Recognizing a loop-rich surface on a U8 snoRNA-decapping enzyme

A surface built mostly from loops asks a binder to satisfy several kinds of chemistry at once. Nonpolar side chains, exposed backbone and long charged side chains lie close together, and covering one can crowd another or deprive it of water. The U8 snoRNA-decapping enzyme from the fish family Serrasalmidae posed this problem to a 77-residue minibinder. All structures and effects described here came from computational prediction, and none was confirmed by experiment.

The target sequence, possibly one domain of the enzyme, was: MEEMEGQEISREEALSRVGYKHACHILLHADTRAKLFGKIPIKHVVLMQMRFDGLLGFPGGLVKPSEESLESGLSRELQEEVGVAVPVTVEDYVSSRLAPSPPQLITHFYTKKMSEPELVEIEKAAVANAVDHGLEVLGMVRVPLYTLRNGGGLPWFLSHSFISNSRAQLLGALQRLRLVPQGALDEAVKQAEHMRHARKADPH

The binder's starting sequence was: SYEELEKEIKEFLKKVKDMSNEEALEALEDFVAEKSKSTDFDLFLFLEEEEGKPYFVIDVTKKDTGELVGEFEQEIK

Predicted complex (target, then binder):
């Protein structure tokens, strides 16, 4: 599948562009000792959200750099979306990209490793306290990082629809953070593309 | 040759039986990556669940055609 890719730009160039809106999003992750079926180490947890429109995305939102830092704005949006304070610093920053759509939008991407208990608290708070729960955000989801026969798990997850740059952001983060072996990641992408082509050939 | 690779896979799976599940998963991930790099075959590790029993599964395909030429299973303890 040919993926639309937003152009990466430097943070300084992004902040210097007049007339652009800015969105900040974050991949929260932790190590875990949890085991699939009680036996298979899962090793890592990565969070995303199911949006009101059925698209997958990361927590975050719009930030006005003229009013606050990107990091301060992202922390504020996270409090609203996940119901818990998540401090974000410049060290969590990964990249800035022009959005392929809509025009005049720049997306800034962050990753933050936290402890498993902190991540679980975010999941609990998202249901209990988040302003957007059940409305604009239908739920917090864990990304399956394993592959099952016939593509269950990561391949099937990657075959769904994602908002804006979020699929590319996920794939880049899984690779950069080494949360999935590279061979498994490459295969999952290949299987996901096959699944999308099969749906186009036989839509129902 | 596939025959030589098949022998290596079977011997490696015997060693995996003596490992913890965490050690086994890491070892299998390393093994399939190394053999995919060093041979004319691609090895792919995935999981299977059948009637409540999980398995490690290795599929072997030819790099040039994608043809599946072998599949190996190991029950997870």

The site comprised one target loop running from Leu36 to Lys43, another from Tyr146 to Arg149, and a patch around Pro181 and Glu187. In the starting model, the binder's first strand lay along the second of these loops, with its Leu47 making backbone hydrogen bonds to the target's Thr147 and Arg149. Binder residues Glu48, Glu71 and Glu73 formed salt bridges with that arginine, while the binder's second helix and C-terminal loop met the target around Lys39, Ile40 and Pro41. Each round mutated the best design so far, called the parent sequence, and was judged against it.

Carrying F46W, the binder was predicted to bind worse than the parent sequence. Phe46, on its first strand, had rested against the target's Thr147, Leu148 and Arg149, but the tryptophan variant could not be placed reliably on the target. The larger indole may have been hard to accommodate beside the paired backbones. Phenylalanine was retained.

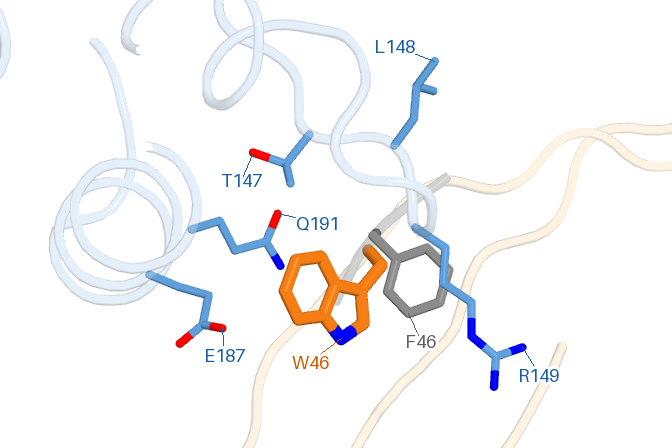
The F46W mutation near target Thr147, Leu148 and Arg149, with the old side chain in gray, the new one in orange and target residues in blue. Here and below, any dashes link polar atoms that lie close in one sampled model; a bond that most other predictions lack is treated as absent in the text.

Owing to I76V, the modelled complex strengthened greatly. Ile76, in the binder's C-terminal loop, had touched the target's Lys39 and Ile40 and made a backbone hydrogen bond to Lys39. Valine kept the packing without the hydrogen bond, and the binder's Pro54 lost contact with Ile40. These losses did not explain the gain, although a side chain shorter by one carbon may have seated more comfortably. This variant became the parent sequence.

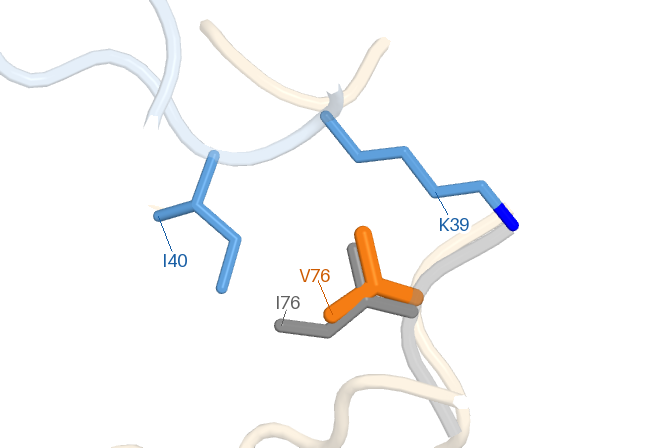
The I76V mutation beside target Lys39 and Ile40.

Predicted affinity after E29Y and F46I stood above that of the parent sequence. On the binder's second helix, Tyr29 gave up the glutamate's salt bridge to target Lys43 but stayed against Pro181, a residue well suited to an aromatic partner. Ile46 kept contact with the target's Leu148 and Arg149 while releasing Thr147. Elsewhere, binder Glu22 took over the bridge to Lys43, binder Phe56 reached target Ile40, and Leu47 lost its backbone bond to Arg149. Neither mutation could be credited alone, and both were carried forward.

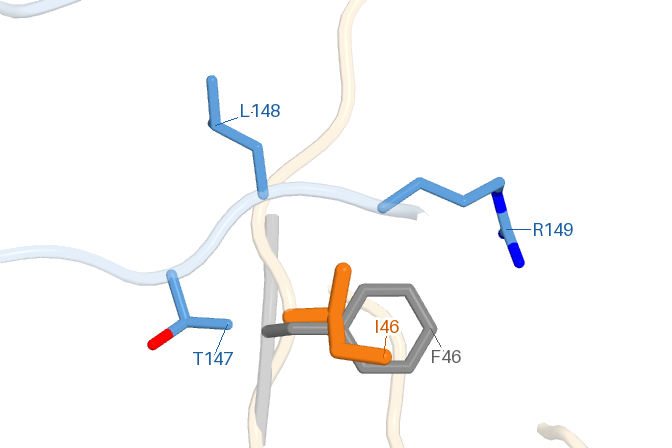
The F46I mutation alongside target Thr147, Leu148 and Arg149.

Introduced into the binder, E48S and E71A left the computed affinity about the same. Both glutamates had formed salt bridges with the target's Arg149. Ser48 still touched the arginine and hydrogen-bonded to it, whereas Ala71 had no lasting contact. Exposed ion pairs often yield little because water competes for both charges, and the binder's Glu73 remained available as a partner. The parent sequence was kept.

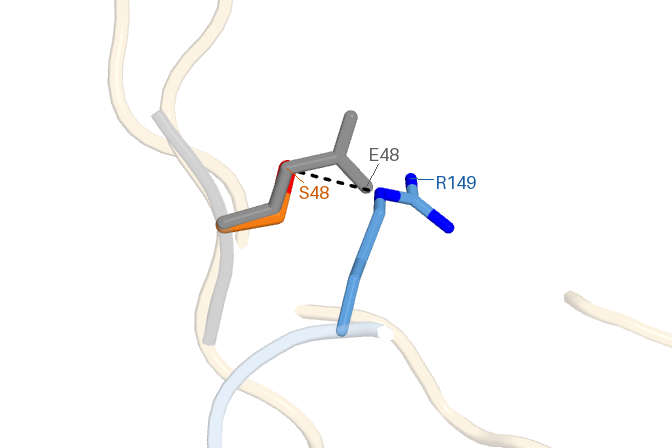
The E48S mutation next to target Arg149.

With L47Y, E48Y and E49T, the binder was expected to bind far worse than the parent sequence. These neighbors on its first strand had engaged the target's Ile40 and Tyr146 through Leu47, Arg149 through Glu48, and Phe37 through Glu49. No dependable binding geometry emerged for the variant. Crowding by a tyrosine at position 47 was a plausible cause, but the effects could not be separated, and all three mutations were discarded.

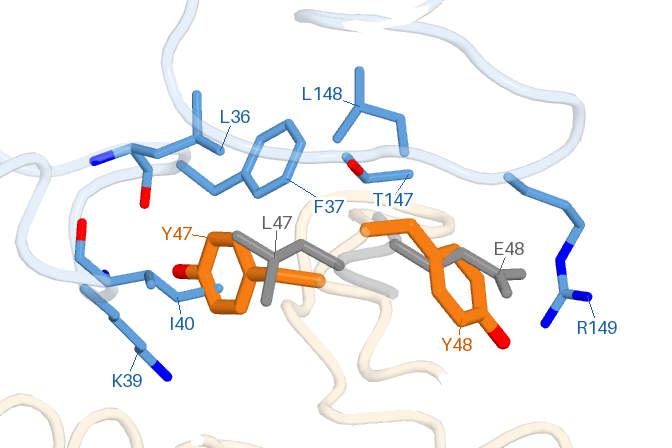
The L47Y and E48Y mutations, laid onto the earlier design's pose, near target Phe37, Ile40, Thr147 and Arg149.

After K77R, the modelled complex stayed about as stable as before. The binder's terminal lysine had only grazed the target's Lys39, and arginine did the same. Exchanging one positive side chain for another at the rim offered no evident new interaction, and the mutation was not adopted.

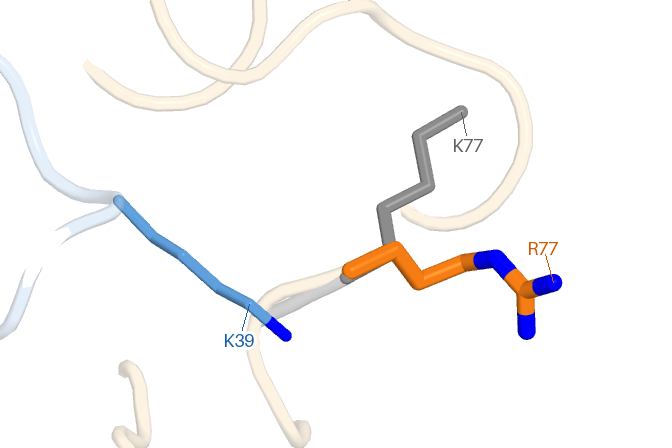
The K77R mutation near target Lys39.

Computed affinity after K77A stood level with that of the parent sequence. Alanine, too, made only glancing contact with the target's Lys39. Since removing the charge and most of the side chain made little difference, binder position 77 appeared to contribute little to recognition. Lysine stayed.

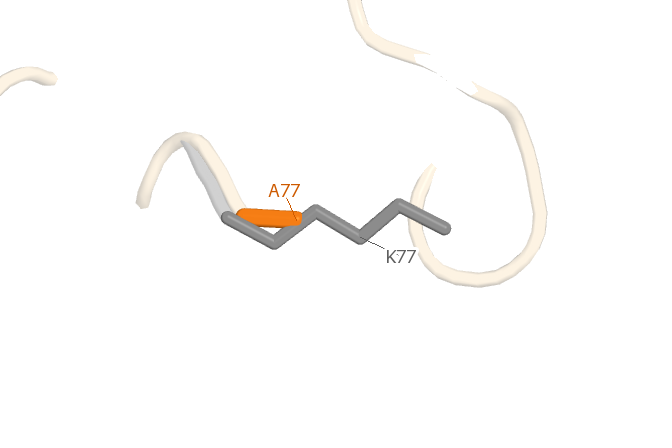
The K77A mutation, with no target residue close enough to be drawn.

Made together, F44I and E71N conserved the predicted affinity. On the binder's first strand, Ile44 lay against the target's Glu187 as phenylalanine had, suggesting that this contact needed no aromatic ring. Asn71 lost the salt bridge to target Arg149, which again seemed dispensable, and binder Leu47 gained a contact with target Leu36. The parent sequence was unchanged.

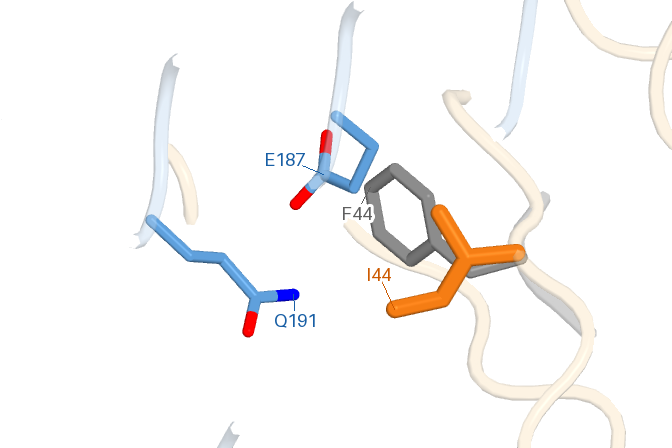
The F44I mutation beside target Glu187 and Gln191.

Carrying V76N, the binder was predicted to bind far worse than the parent sequence. Val76 had nestled against the target's Lys39 and Ile40, whereas the asparagine variant found no convincing placement. Asparagine is close to valine in size, so the likely problem was polarity: an amide gains little from isoleucine or the hydrocarbon stem of lysine in return for shedding water. Valine was retained.

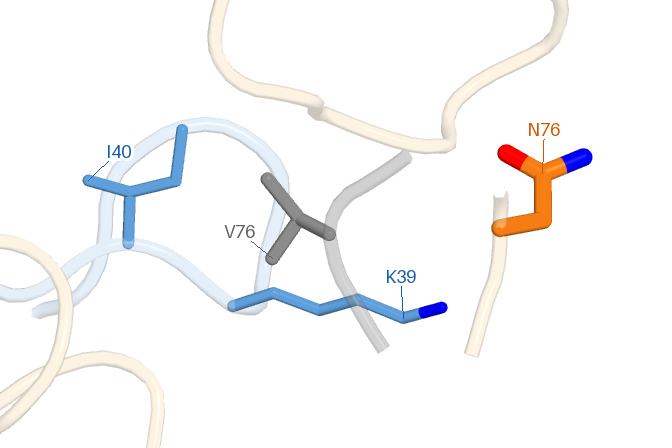
The V76N mutation, laid onto the earlier design's pose, beside target Lys39 and Ile40.

Owing to L47I and V76I, the modelled complex weakened sharply. Ile47 kept the target's Ile40, exchanged Tyr146 for Leu148, and made backbone bonds to both Thr147 and Arg149. Ile76 recovered its backbone bond to target Lys39, while the binder's Glu22 and Phe56 lost their respective contacts with Lys43 and Ile40. Additional hydrogen bonds thus did not ensure a better prediction. Undoing the favorable I76V mutation could have accounted for the decline, leaving the effect of L47I uncertain. Both were dropped.

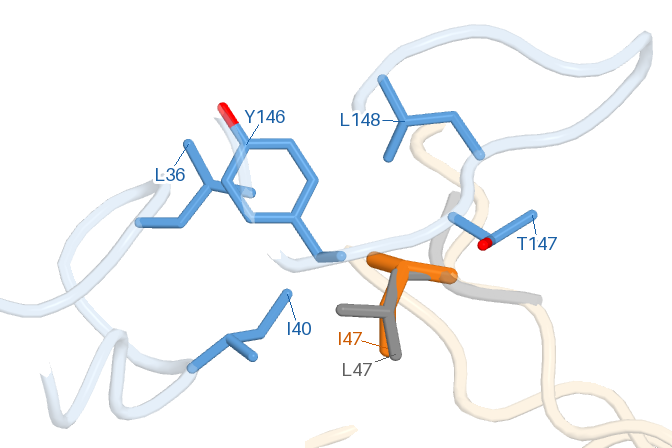
The L47I mutation among target Leu36, Ile40, Tyr146, Thr147 and Leu148.

Expected affinity after L47W and E71Y stood far below that of the parent sequence. The model gave no trustworthy arrangement to replace Leu47's packing against target Ile40 and Tyr146 or Glu71's bridge to target Arg149. Variants lacking that bridge had been tolerated, so suspicion fell on the bulky tryptophan, although a tyrosine at position 71 might have caused trouble of its own. Neither was kept.

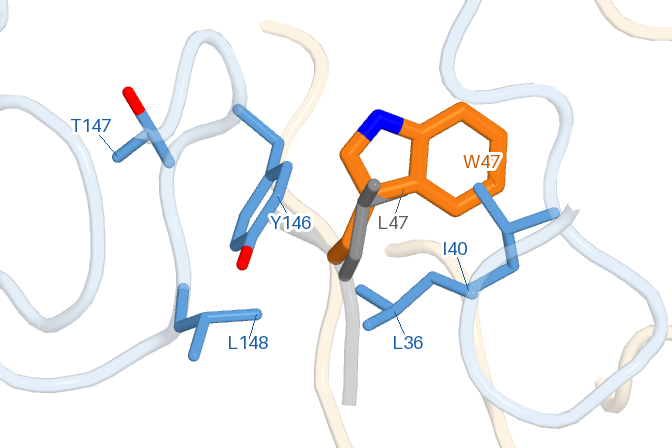
The L47W mutation near target Leu36, Ile40 and Tyr146.

Introduced into the binder, Y29F, E48K and E71D severely compromised the predicted affinity. Phe29 still lay on the target's Pro181, and Asp71 preserved the salt bridge to target Arg149. Lys48, however, put a positive charge close to that arginine, where glutamate had supplied a negative one. Repulsion was the simplest interpretation, though the lost tyrosine hydroxyl or the shorter acid could have contributed. The variant was set aside.

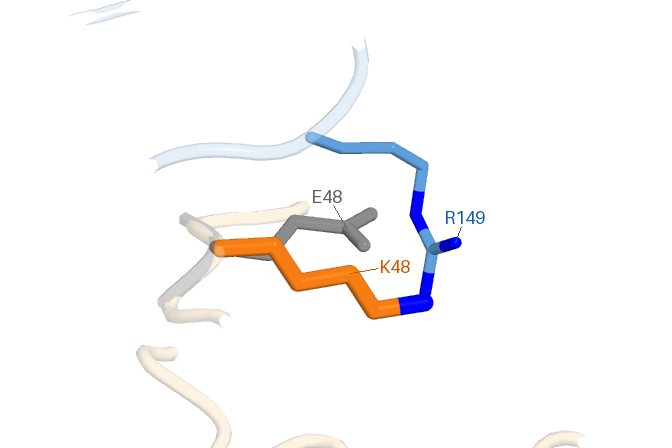
The E48K mutation next to target Arg149.

Bearing L45F and L47D, the binder was computed to bind far worse than the parent sequence, and its position on the target became uncertain. Leu45 had merely brushed the target's Thr147, whereas Leu47 had lain against Ile40 and Tyr146. A carboxylate in those nonpolar surroundings would probably be costly to desolvate, although the added ring at position 45 could not be excluded as a cause. Both leucines remained.

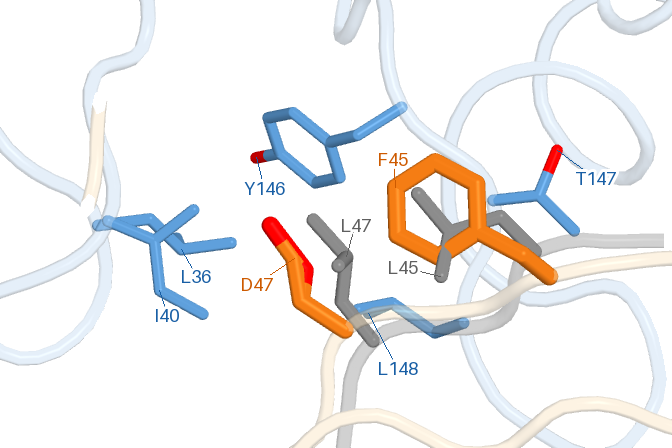
The L47D and L45F mutations, laid onto the earlier design's pose, near target Ile40, Tyr146 and Thr147.

With L25Y and E48Q, the predicted complex weakened markedly and no longer had a well-defined geometry. Leu25, on the binder's second helix, had fitted against the target's Ile40, Pro41 and Lys43, and Glu48 had paired with target Arg149. A neutral serine had already been tolerated at position 48, which pointed toward the larger tyrosine as the difficulty without proving it. The parent sequence was kept.

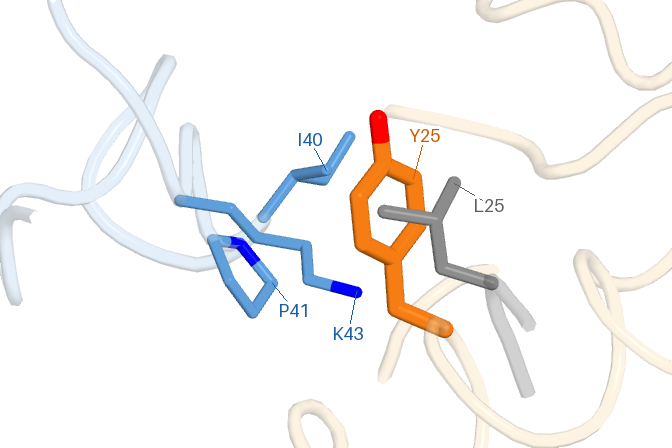
The L25Y mutation against target Ile40, Pro41 and Lys43.

Modelled affinity after L47M and E48Y stood level with that of the parent sequence. Met47 touched the target's Leu36 and Ile40 rather than Ile40 and Tyr146, and made backbone bonds to both Thr147 and Arg149. Tyr48 lay against Arg149 without a salt bridge. The binder's Asn21 also reached target Pro41, and its Glu22 switched from target Lys43 to Lys35. Flexible methionine seemed a workable substitute for leucine, and tolerance of Tyr48 suggested that the earlier loss with L47Y, E48Y and E49T stemmed from the other two mutations. This variant was not adopted.

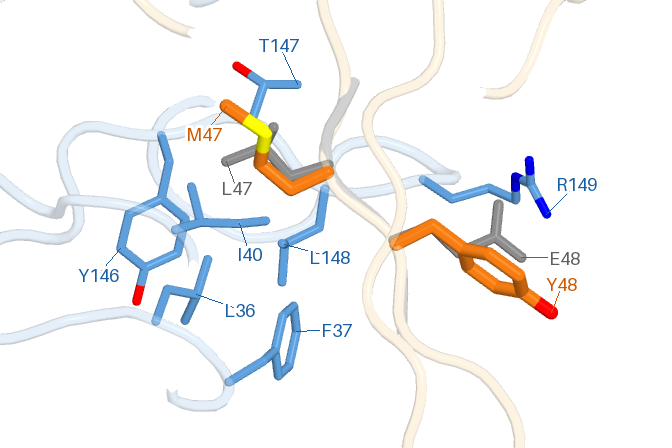
The L47M and E48Y mutations among target Leu36, Ile40, Thr147 and Arg149.

Placed in the binder together, E49S and P54R greatly compromised the expected affinity, and no credible bound structure resulted. Glu49 had touched the target's Phe37, and Pro54, on the binder's second strand, had touched Phe37 and Lys39. Arginine may have been repelled by that lysine or disturbed a backbone shaped by proline, while serine may have been too short to reach Phe37. Both mutations were rejected.

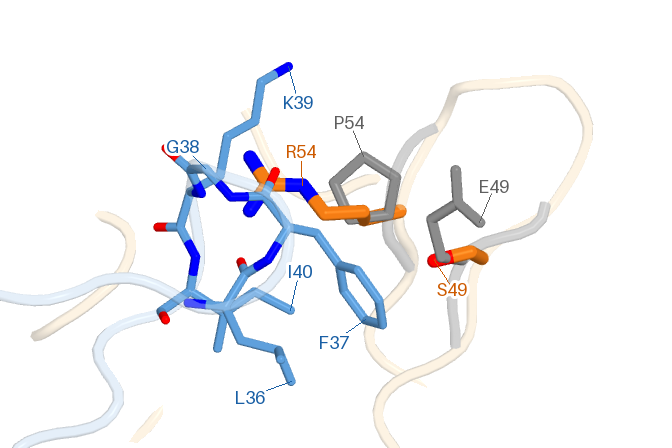
The P54R and E49S mutations, laid onto the earlier design's pose, near target Phe37, Lys39 and Ile40.

Carrying D42N, F44I and D59E, the binder was predicted to bind better than the parent sequence. Asn42, like the aspartate before it, made no persistent target contact, and Ile44 maintained the contact with target Glu187. Glu59 just reached target Arg149, which the shorter aspartate had not done consistently. Binder Leu47 gained target Leu36, while binder Glu22 lost its bridge to target Lys43. These modest shifts did not clearly explain the improvement, and F44I had earlier appeared in a neutral pair. All three mutations entered the parent sequence.

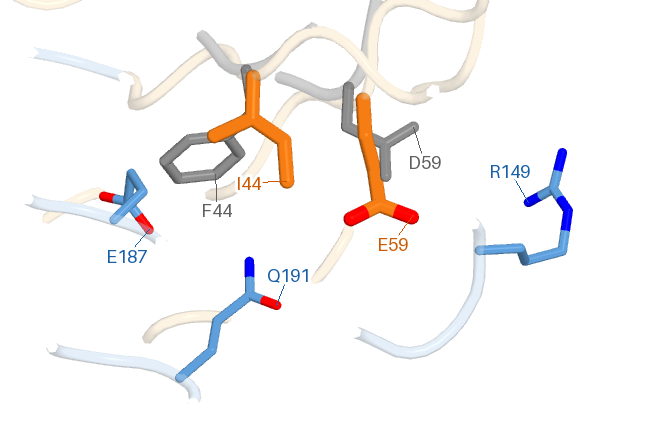
The F44I and D59E mutations with target Arg149, Glu187 and Gln191.

Owing to L25W and L45D, the modelled complex weakened drastically and could not be positioned with assurance. Leu25 had contacted the target's Ile40 and Pro41, while Leu45 had only skimmed Thr147. Tryptophan may have overfilled the space, as suspected for tyrosine, but an aspartate could also have destabilized the binder's first strand. Neither mutation was retained.

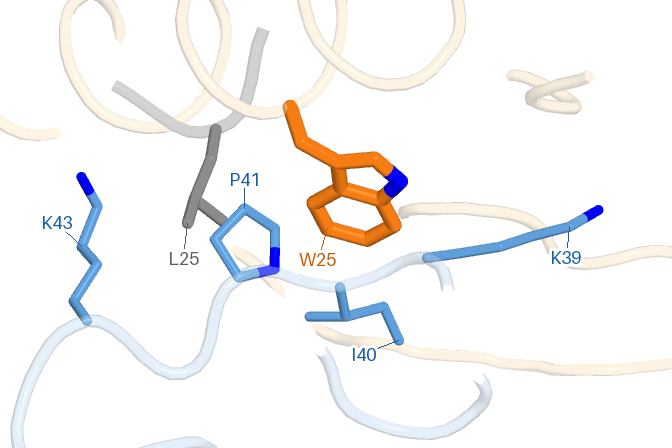
The L25W mutation near target Lys39, Ile40, Pro41 and Lys43.

The best design overall came from round 17 and combined E29Y, D42N, F44I, F46I, D59E and I76V. It had a confidently modelled interface and was predicted to bind far better than the starting design.

Its sequence was: SYEELEKEIKEFLKKVKDMSNEEALEALYDFVAEKSKSTDFNLILILEEEEGKPYFVIEVTKKDTGELVGEFEQEVK

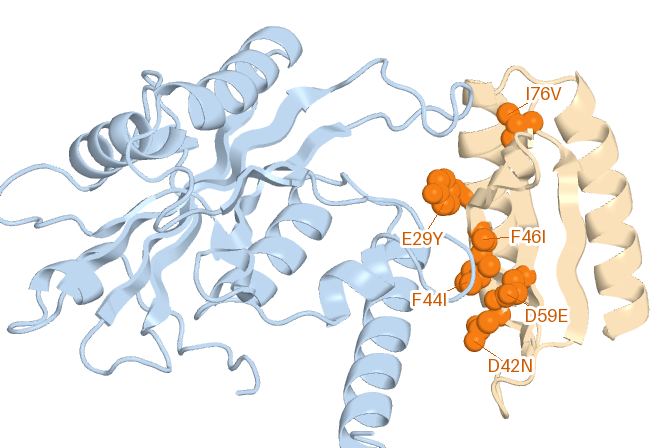
The whole final complex, with the target in pale blue, the binder in pale orange and side chains that differ from the start as orange spheres.

Taken together, the predictions favored compact nonpolar side chains around the target's Ile40. Valine at binder position 76 gave the only gain traced to a single mutation, outperforming both isoleucine and asparagine. Leucine suited position 47, where it covered target Leu36, Ile40 and Tyr146 and paired its backbone with Thr147, and methionine was tolerated there. Leucine also suited position 25, against target Ile40 and Pro41, with the binder's Pro54 and Phe56 completing the cluster. Every variant with an aromatic residue at 25 or 47, or an aspartate at 47, fared far worse, although each carried other mutations.

Beyond this cluster, the favored design placed Tyr29 against the target's Pro181 and Ala184, Ile44 against Glu187, and Ile46 against Leu148 and Arg149, a position where tryptophan was unfavorable. Around target Arg149 the predictions accepted acidic or certain neutral residues, and the salt bridges from binder positions 48 and 71 appeared replaceable, while position 77 was indifferent to the changes tried. They argued for caution with positive charges near the target's Arg149 or Lys39, and for a close nonpolar fit ahead of added bulk or extra hydrogen bonds.